A binder for this site had to cover exposed hydrophobic side chains on a helix while also meeting the polar backbone of a neighbouring strand and a cluster of acidic groups. The target was a nucleotidyltransferase domain-containing protein from the Patescibacteria group, and the binder was a nanobody.

Target sequence: MEIIAEQKLSVAKVAKKFKLKLILIFGSFASGKQRKGSDLDVAILGLKGISFNEEIKIAGELSLIFSKNVDISVLNTANPLLTFQASKNSILLYGNKEDFFKFKIYAFSRYNDYAPYFLMERDLNKKIINSYASR

Starting nanobody: QVQLQESGGGLVQAGGSLRLSCAASGRINGNLTLAWFRQTPGKEREFVAAIKWSDGNTLYADSVKGRLTISRGNAKNTVSLQMNVLKPDDTAVYYCAALIRRGDRLRLYWGQGTQVTVSS

Predicted complex (target, then binder):
């Protein structure tokens, strides 16, 4: 996904307005597998908790910046699988690289705390991952 | 795949009233919030009001509090925006938005917009 300087400036304004630490793109737009009409998968990490009212406003502003429907995930309260998905193969839109690196470590550690469950799912997912190889 | 249809826009004199409606259709498999945003020429689109469909809880922007009222409409997945004591500053394209919560994700869909013009 190509992101122009004007969009980065506008994203930074949103981040400062709502006190966000990180804004990431993940999913199909981060991997380059997006189709026409795909939602933009966006993950946000607040310096503090993010209220639903704030989510509405953030979703609206980001949707306008990118001229796309958005799918917002709040990393402050996301489950371990979503958190790991957002850390893997994602684009840093806003935030410093050290905070992004720390988030990736957190996501990996939290995912490993679910390791017994995910080891069983991993064996099933080998088949799923192999079916994606046609991509 | 949520589709939104706005209606009720038009021209109104300052001090007058107008009622906007929006209907959401399609696959709504999550907790629905319906919202209004507005955009004036040369300005960024701004939040106006929202209502959670399930419990009727509302949220208003400070700039419209007391003059605009959002409510659930008569039909399922329909919202109304009653706009009273309208000012020329309320002139904008009003966009309905559907926000659908499933677990940790919030998806936003936009309507096409309806023009509201308030003449002095």
């Amino acid at each position: 996904m190509e992101i122009i300087a004007e969009q980065k400036l506008s994203v930074a304004k949103v981040a400062k307005k709502f006190k966000l630490k990180l804004i990431l793109i993940f999913g199909s737009f981060a991997s380059g597998k997006q189709r026409k009409g795909s939602d933009l998968d966006v993950a946000i990490l607040g310096l503090k908790g993010i209220s639903f009212n704030e989510e509405i406003k953030i979703a609206g502003e980001l949707s306008l910046i990118f001229s796309k429907n958005v799918d917002i995930s709040v990393l402050n309260t996301a489950n371990p699988l979503l958190t790991f998905q957002a850390s893997k193969n994602s684009i840093l839109l806003y935030g410093n690289k050290e905070d992004f690196f720390k988030f990736k470590i957190y996501a990996f550690s939290r995912y490993n705390d679910y390791a017994p469950y995910f080891l069983m799912e991993r064996d099933l997912n080998k088949k799923i991952i192999n079916s994606y190889a046609s991509r | 795949q949520v589709q939104l249809q706005e209606s009720g826009g038009g021209l109104v004199q300052a001090g007058g009233s107008l009622r906007l409606s929006c209907a959401a259709s399609g696959r709504i498999n999550g907790n629905l919030t319906l919202a209004w945003f507005r955009q004036t020429p040369g300005k960024e689109r701004e939040f106006v009001a929202a209502i959670k469909w399930s419990d009727g809880n509302t949220l208003y922007a400070d700039s419209v509090k007391g003059r605009l009222t959002i409510s659930r409409g008569n039909a399922k997945n329909t919202v109304s925006l009653q706009m009273n004591v309208l000012k020329p500053d309320d002139t904008a394209v009003y966009y309905c938005a559907a926000l659908i919560r499933r677990g940790d994700r919030l998806r936003l869909y936009w309507g096409q917009g309806t023009q509201v013009t308030v003449s002095s």

All structures were computed, and every effect came from comparing a prediction model's interface scores, with nothing measured. Residues are numbered sequentially along each chain, not by an antibody scheme.

At the start, the nanobody's framework residues Phe37, Arg45, Phe47 and Trp110 lay against the target helix between Ile56 and Leu64. Its CDR3 loop paired with the target strand at Val70 and Ile72 and reached the acidic Asp39, Asp41 and Asp71.

The first design made L106V in CDR3, where the leucine rested on target Phe52 and Glu55 and shared a backbone hydrogen bond with Ile72. Computed binding went down, and the model could not place the variant reliably. A shorter, beta-branched valine probably could not reach the helix from its place beside the strand.

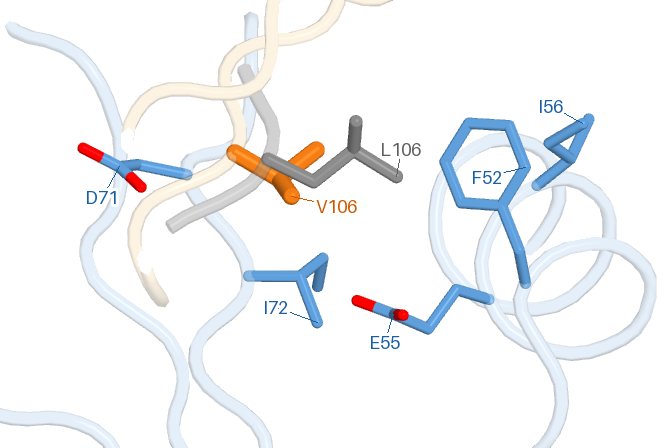
L106V laid onto the earlier pose near Phe52, Glu55 and Ile72, with the old side chain gray, the new one orange and target residues blue. In every panel, a dashed line is a polar contact in that particular model; a bond that most other predictions lack is treated as absent in the text.

D104V/Y109F changed CDR3 in two places. Asp104 hydrogen-bonded to target Asn79 and touched Ala78 and Leu82, while Tyr109 only grazed target Asn69. The pair scored below the starting design and gave no dependable pose. Valine's inability to make side-chain hydrogen bonds was a plausible cause, though neither substitution was isolated.

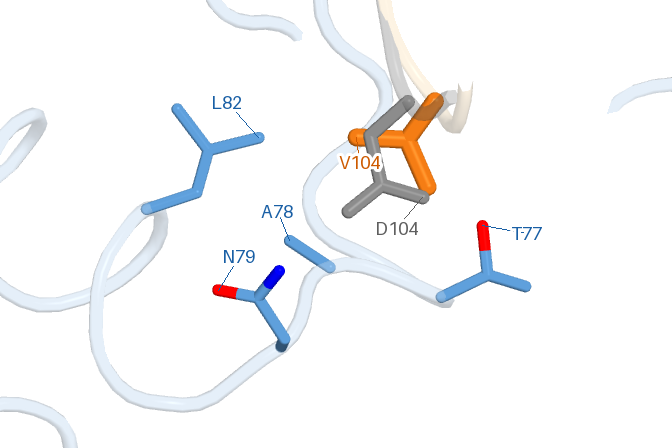
D104V beside target Ala78, Asn79 and Leu82.

T33K/R105N/R107G replaced a CDR1 threonine lying on target Phe52 and two CDR3 arginines. Arg105 formed salt bridges with target Asp41 and Asp71 and touched Phe26 and Leu82; Arg107 bridged to Asp39 and Asp71. By the model, this design was less likely to bind, and its position was uncertain. Removing so much positive charge opposite the aspartates may have contributed, as may the lysine or the flexible glycine.

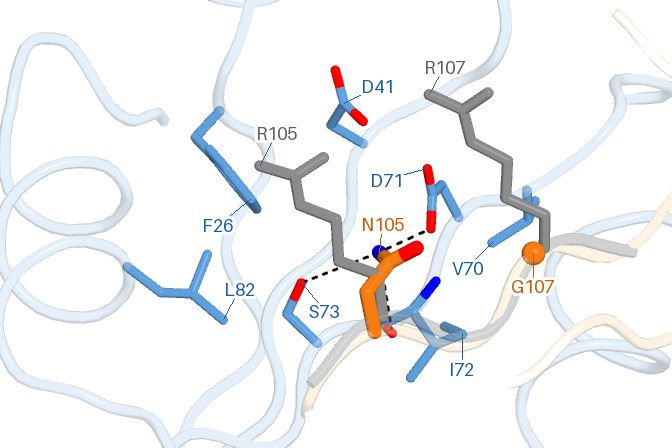
R105N and R107G with target Phe26, Asp41, Asp71 and Leu82.

R105H then changed only the arginine that bridged to target Asp41 and Asp71. It was predicted to be neutral and was not kept. Histidine hydrogen-bonded to target Asp71 and Ser73 and still touched Leu82, while binder Lys52 gained contact with target Phe52. These interactions apparently made up for the lost salt bridges.

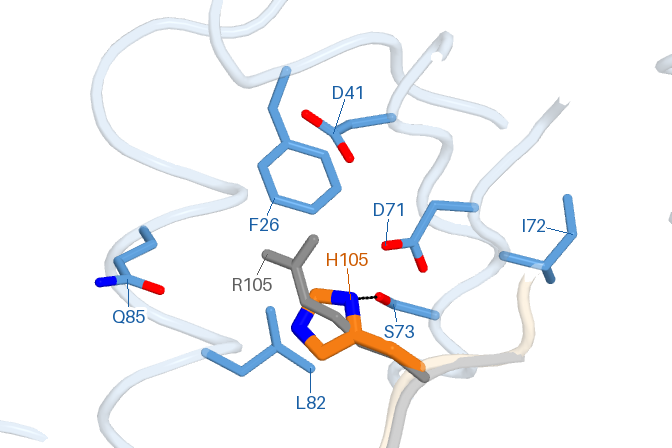
R105H among target Asp41, Asp71, Ser73 and Leu82.

Y109K replaced the tyrosine that brushed target Asn69. Computed binding was essentially unchanged, so the starting sequence remained the best design so far. The lysine lay against Asn69 and formed a salt bridge with target Asp39, and binder Glu44 no longer sat near the like-charged target Glu61. A peripheral ion pair may have repaid little more than the cost of shedding water.

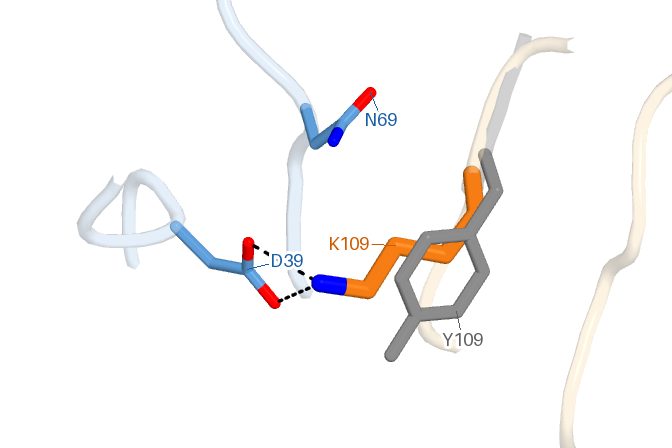
Y109K next to target Asp39 and Asn69.

A50V/R107K enlarged a CDR2 alanine that scarcely reached target Ile56 and exchanged the arginine paired with Asp39 and Asp71. The design was inferior by the score, with no trustworthy placement. Keeping the charge was not enough here; crowding by valine or the different geometry of lysine could have been responsible.

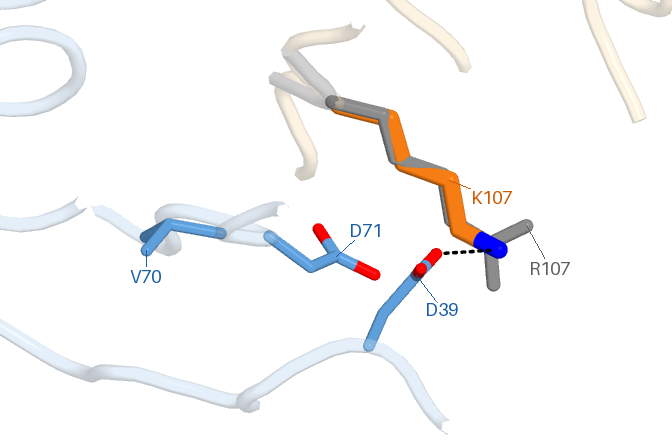
R107K with target Asp39, Val70 and Asp71.

L99Y altered a CDR3 leucine that sat against Ile56 of the target helix. Computed binding went up, and this became the best design so far. Tyrosine kept the packing and added a hydrogen bond to the Ile56 backbone, probably benefiting from a ring that could cover the helix while presenting a hydroxyl to it. Elsewhere, the close approach of binder Glu44 to target Glu61 disappeared, as did the contact of binder Arg101 with target Phe52.

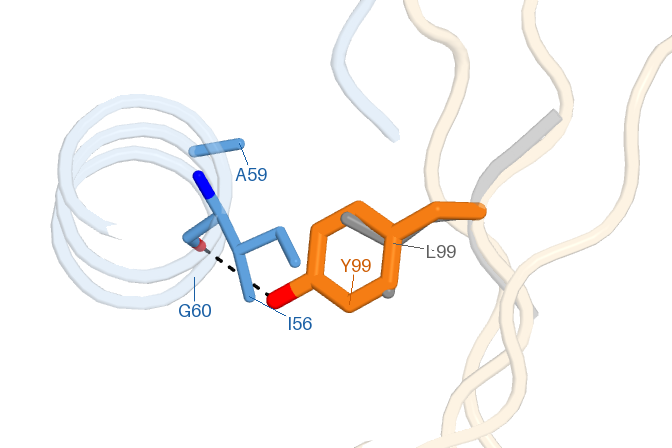
L99Y against target Ile56, Ala59 and Gly60.

On that background, Y99A/R101K/R105Y replaced the new tyrosine, the arginine paired with target Glu55, and the arginine paired with Asp41 and Asp71. It scored far below the L99Y design, and no convincing complex emerged. Alanine could supply neither ring nor hydroxyl, although the two arginine substitutions may have shared the blame.

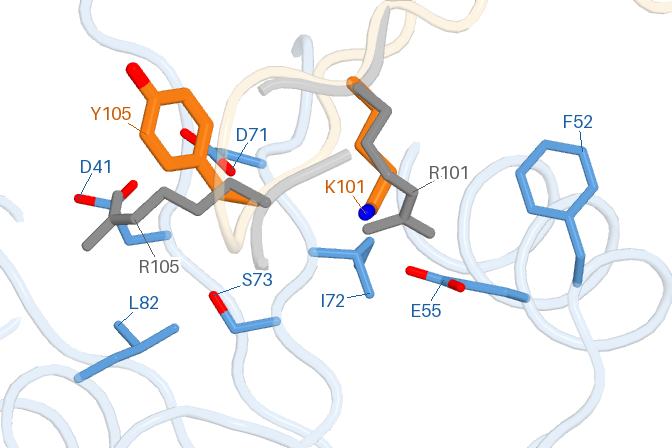
R105Y and R101K laid onto the earlier pose, near target Asp41, Glu55 and Asp71.

Y99W/R107N changed the tyrosine on target Ile56 and the arginine facing Asp39 and Asp71. The combination was predicted to be strongly deleterious and left the pose unresolved. The bulkier indole may have fitted poorly and lacked the hydroxyl, but its effect could not be separated from the asparagine's.

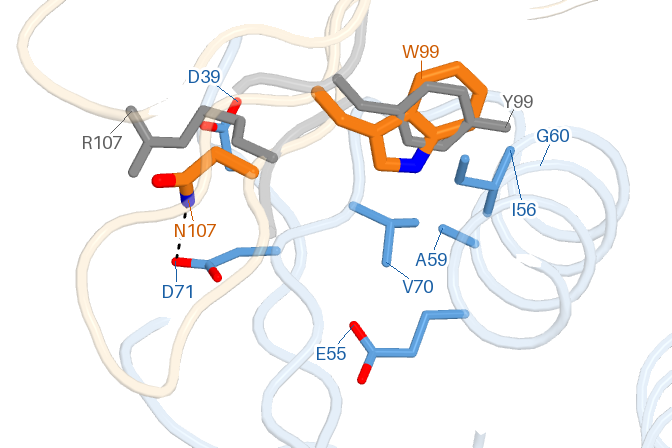
Y99W and R107N with target Asp39, Ile56 and Asp71.

D104H/L108S replaced the aspartate bonded to target Asn79 and a CDR3 leucine that touched target Ala59 and Val70 and paired with the Val70 backbone. Computed binding fell sharply, without a reliable pose. Serine would have removed hydrophobic bulk between helix and strand, and histidine may have suited the Asn79 loop less than a carboxylate did.

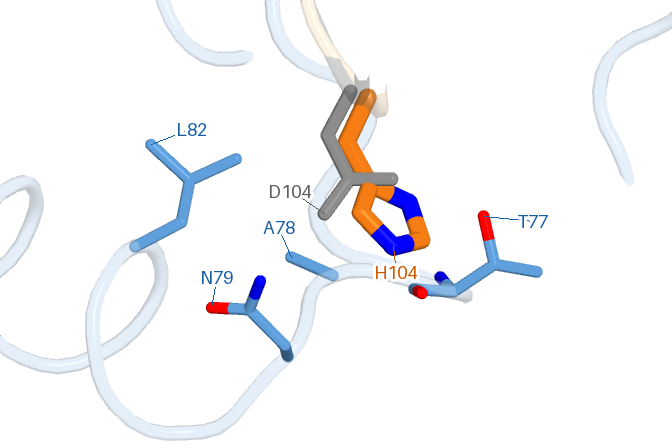
D104H beside target Ala78, Asn79 and Leu82.

L59V/D104E/L106V shortened a CDR2 leucine lying on target Asn53, lengthened the acid at target Asn79, and again shortened the leucine on Phe52 and Glu55. The model judged it much less likely to bind and found no firm placement. L106V was a natural suspect, having lowered computed binding alone.

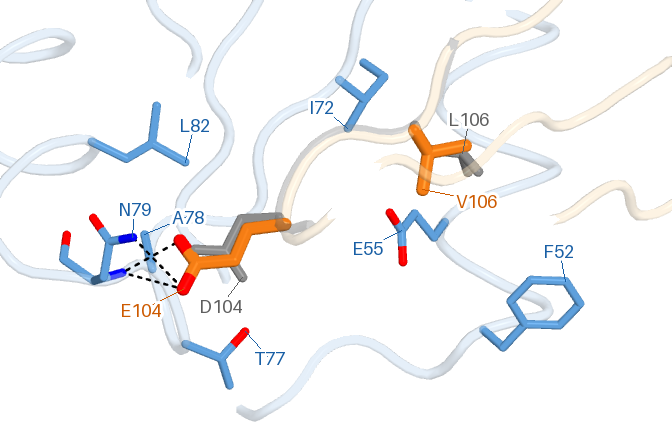
D104E and L106V with target Phe52, Glu55, Ile72 and Asn79.

L32A trimmed a CDR1 leucine that had no persistent contact with the target. This design was far inferior by the score and could not be positioned with confidence. Interface contacts did not explain the loss; the leucine perhaps supported the nanobody's own loops.

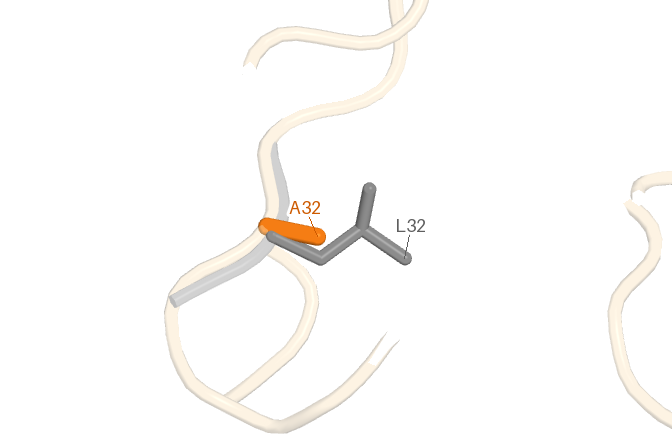
L32A, with no target residue close enough to be drawn.

D104E/R105K/L108I made conservative changes to the aspartate at target Asn79, the arginine at Asp41 and Asp71, and the leucine at Ala59 and Val70. It scored above the L99Y design, and all three were carried forward. Glu104 lay against target Ala78, Asn79 and Leu82 and bonded to the Asn79 backbone, Lys105 kept the bridge to Asp41, and Ile108 touched Ala59. Binder Leu106 lost its contact with target Phe52. Each position retained its chemical character, so a subtle improvement in fit seemed likely, but no single substitution could be credited.

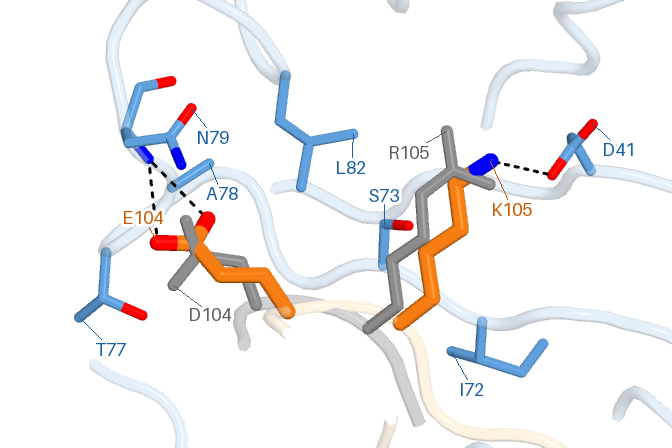
D104E and R105K with target Asp41, Ala78, Asn79 and Leu82.

L106D put a charge in place of the leucine that still touched target Glu55 and paired with the Ile72 backbone. Computed binding dropped steeply. The nanobody adopted a different pose, in which Asp106 formed a salt bridge with target Lys102. In the original pose, a carboxylate would presumably have sacrificed packing and been repelled by Glu55.

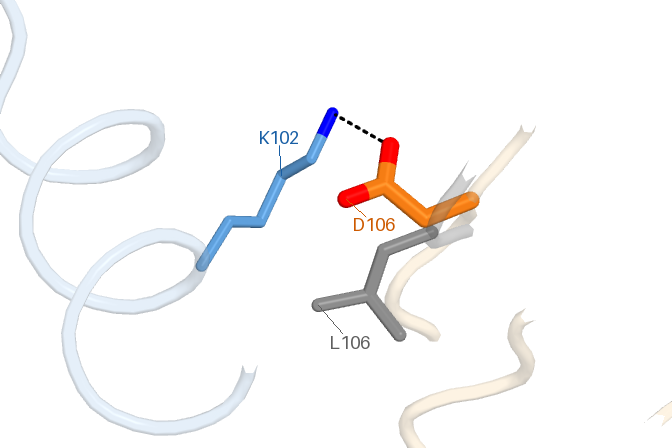
L106D near target Lys102, with the old binder laid onto the new pose.

L59S/Y99S/R107Q placed neutral polar residues where the nanobody had met target Asn53, Ile56, and the Asp39 and Asp71 pair, respectively. It scored far below the best design so far, with no well-defined complex. The two serines probably left too little surface against the helix, though the glutamine could also have mattered.

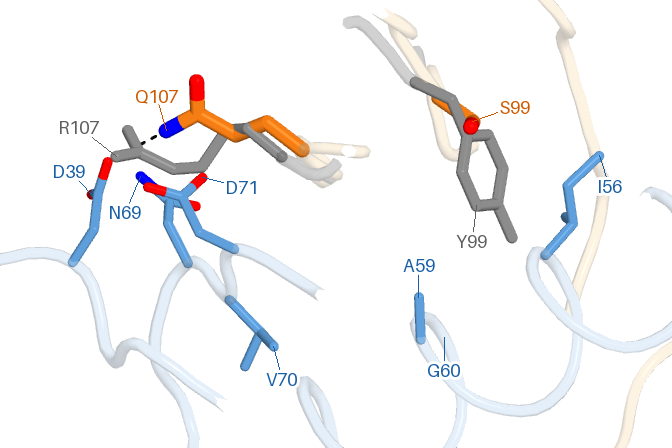
R107Q and Y99S with target Asp39, Ile56 and Asp71.

Y99N/R107K/I108E changed the tyrosine on target Ile56, the arginine at Asp39 and Asp71, and the isoleucine on Ala59. The predicted effect was severely deleterious, and the binding mode was uncertain. Losing the ring and forcing an acid into a nonpolar contact were both plausible causes, alongside any cost of the lysine.

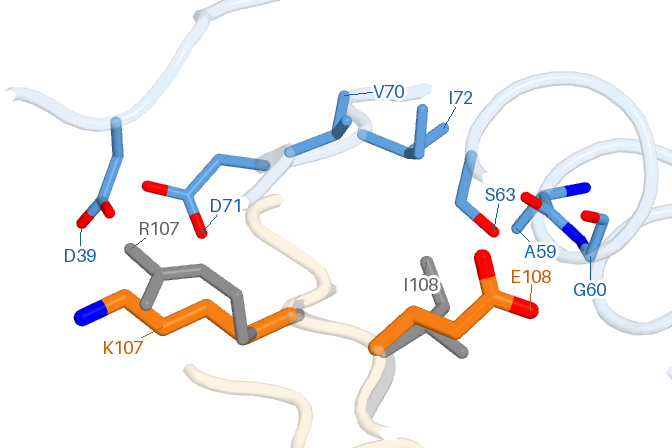
I108E and R107K laid onto the earlier pose, near target Asp39, Ala59, Val70 and Asp71.

K52Y replaced the CDR2 lysine that leaned on target Phe52. By the model, the variant was far less likely to bind. No credible pose remained to show why, but a rigid ring may not have fitted where a flexible chain had lain.

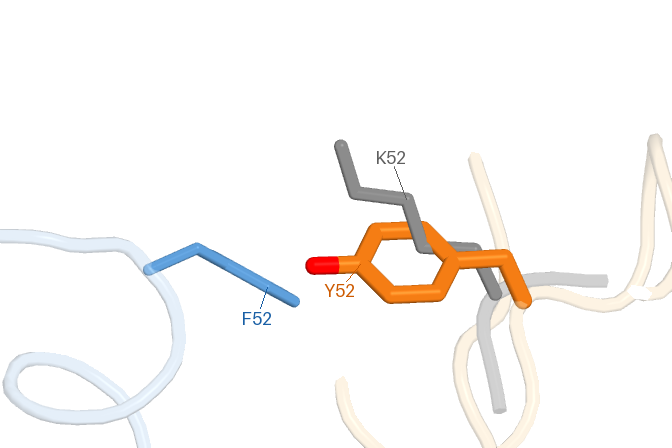
K52Y beside target Phe52.

N57S/R107S changed a CDR2 asparagine with no lasting target contact and the arginine that bridged to target Asp39 and Asp71. The design was superior by the score, and both substitutions were kept. Ser107 hydrogen-bonded to Asp71, Ser57 made no steady contact, and binder Leu106 regained target Phe52. The arginine's salt bridges were thus dispensable in this background. A small hydrogen-bonding residue may have let CDR3 settle better, although a contribution from N57S could not be excluded.

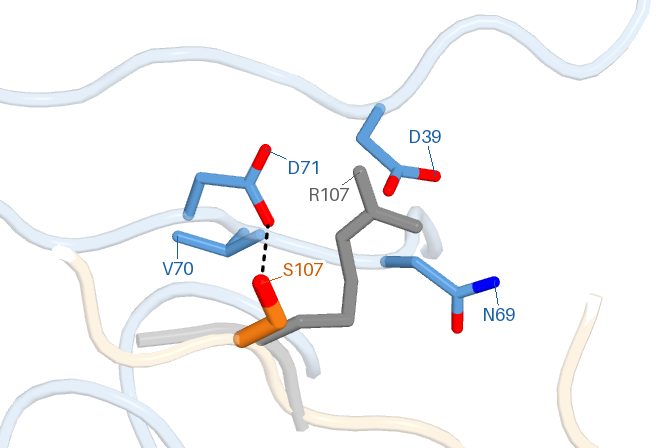
R107S with target Asp39, Asn69, Val70 and Asp71.

That design, N57S/L99Y/D104E/R105K/R107S/L108I relative to the start, was the best overall. It scored far above the starting nanobody, and its interface was predicted with moderate confidence.

Final sequence: QVQLQESGGGLVQAGGSLRLSCAASGRINGNLTLAWFRQTPGKEREFVAAIKWSDGSTLYADSVKGRLTISRGNAKNTVSLQMNVLKPDDTAVYYCAAYIRRGEKLSIYWGQGTQVTVSS

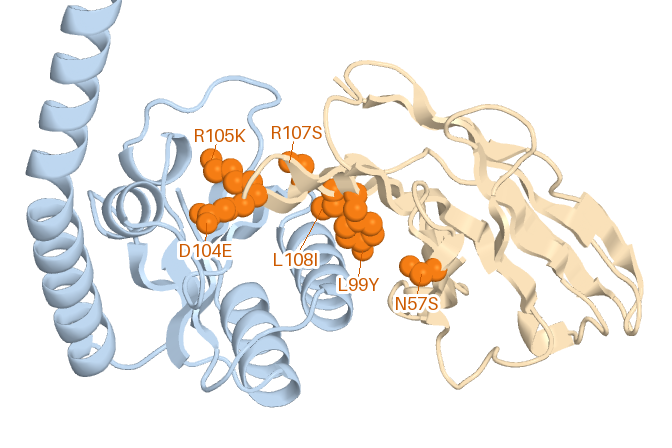
The final complex, with the target pale blue, the binder pale orange and side chains that differ from the start as orange spheres.

The predictions favored a binder whose CDR3 paired with the target strand at Val70 and Ile72 while holding aliphatic side chains against the helix: leucine at binder position 106, and isoleucine or leucine at 108. Tyrosine at 99, packing and hydrogen-bonding at target Ile56, was the only gain traced to a single substitution. Binder Arg45, Phe47, Lys52, Leu59 and Trp110 covered more of the helix, and Arg101 paired with target Glu55.

On the polar side, the model favored an acid at binder position 104 for the target's Asn79 loop, a cation or hydrogen-bonding residue at 105 near Asp41 and Asp71, and, in the best combination, serine at 107 for Asp71. It disfavored valine or aspartate at binder position 106, tyrosine at 52 and alanine at 32, even though Leu32 made no steady target contact. Replacing Tyr99 or making position 108 polar also looked best avoided, though that evidence came only from combined substitutions.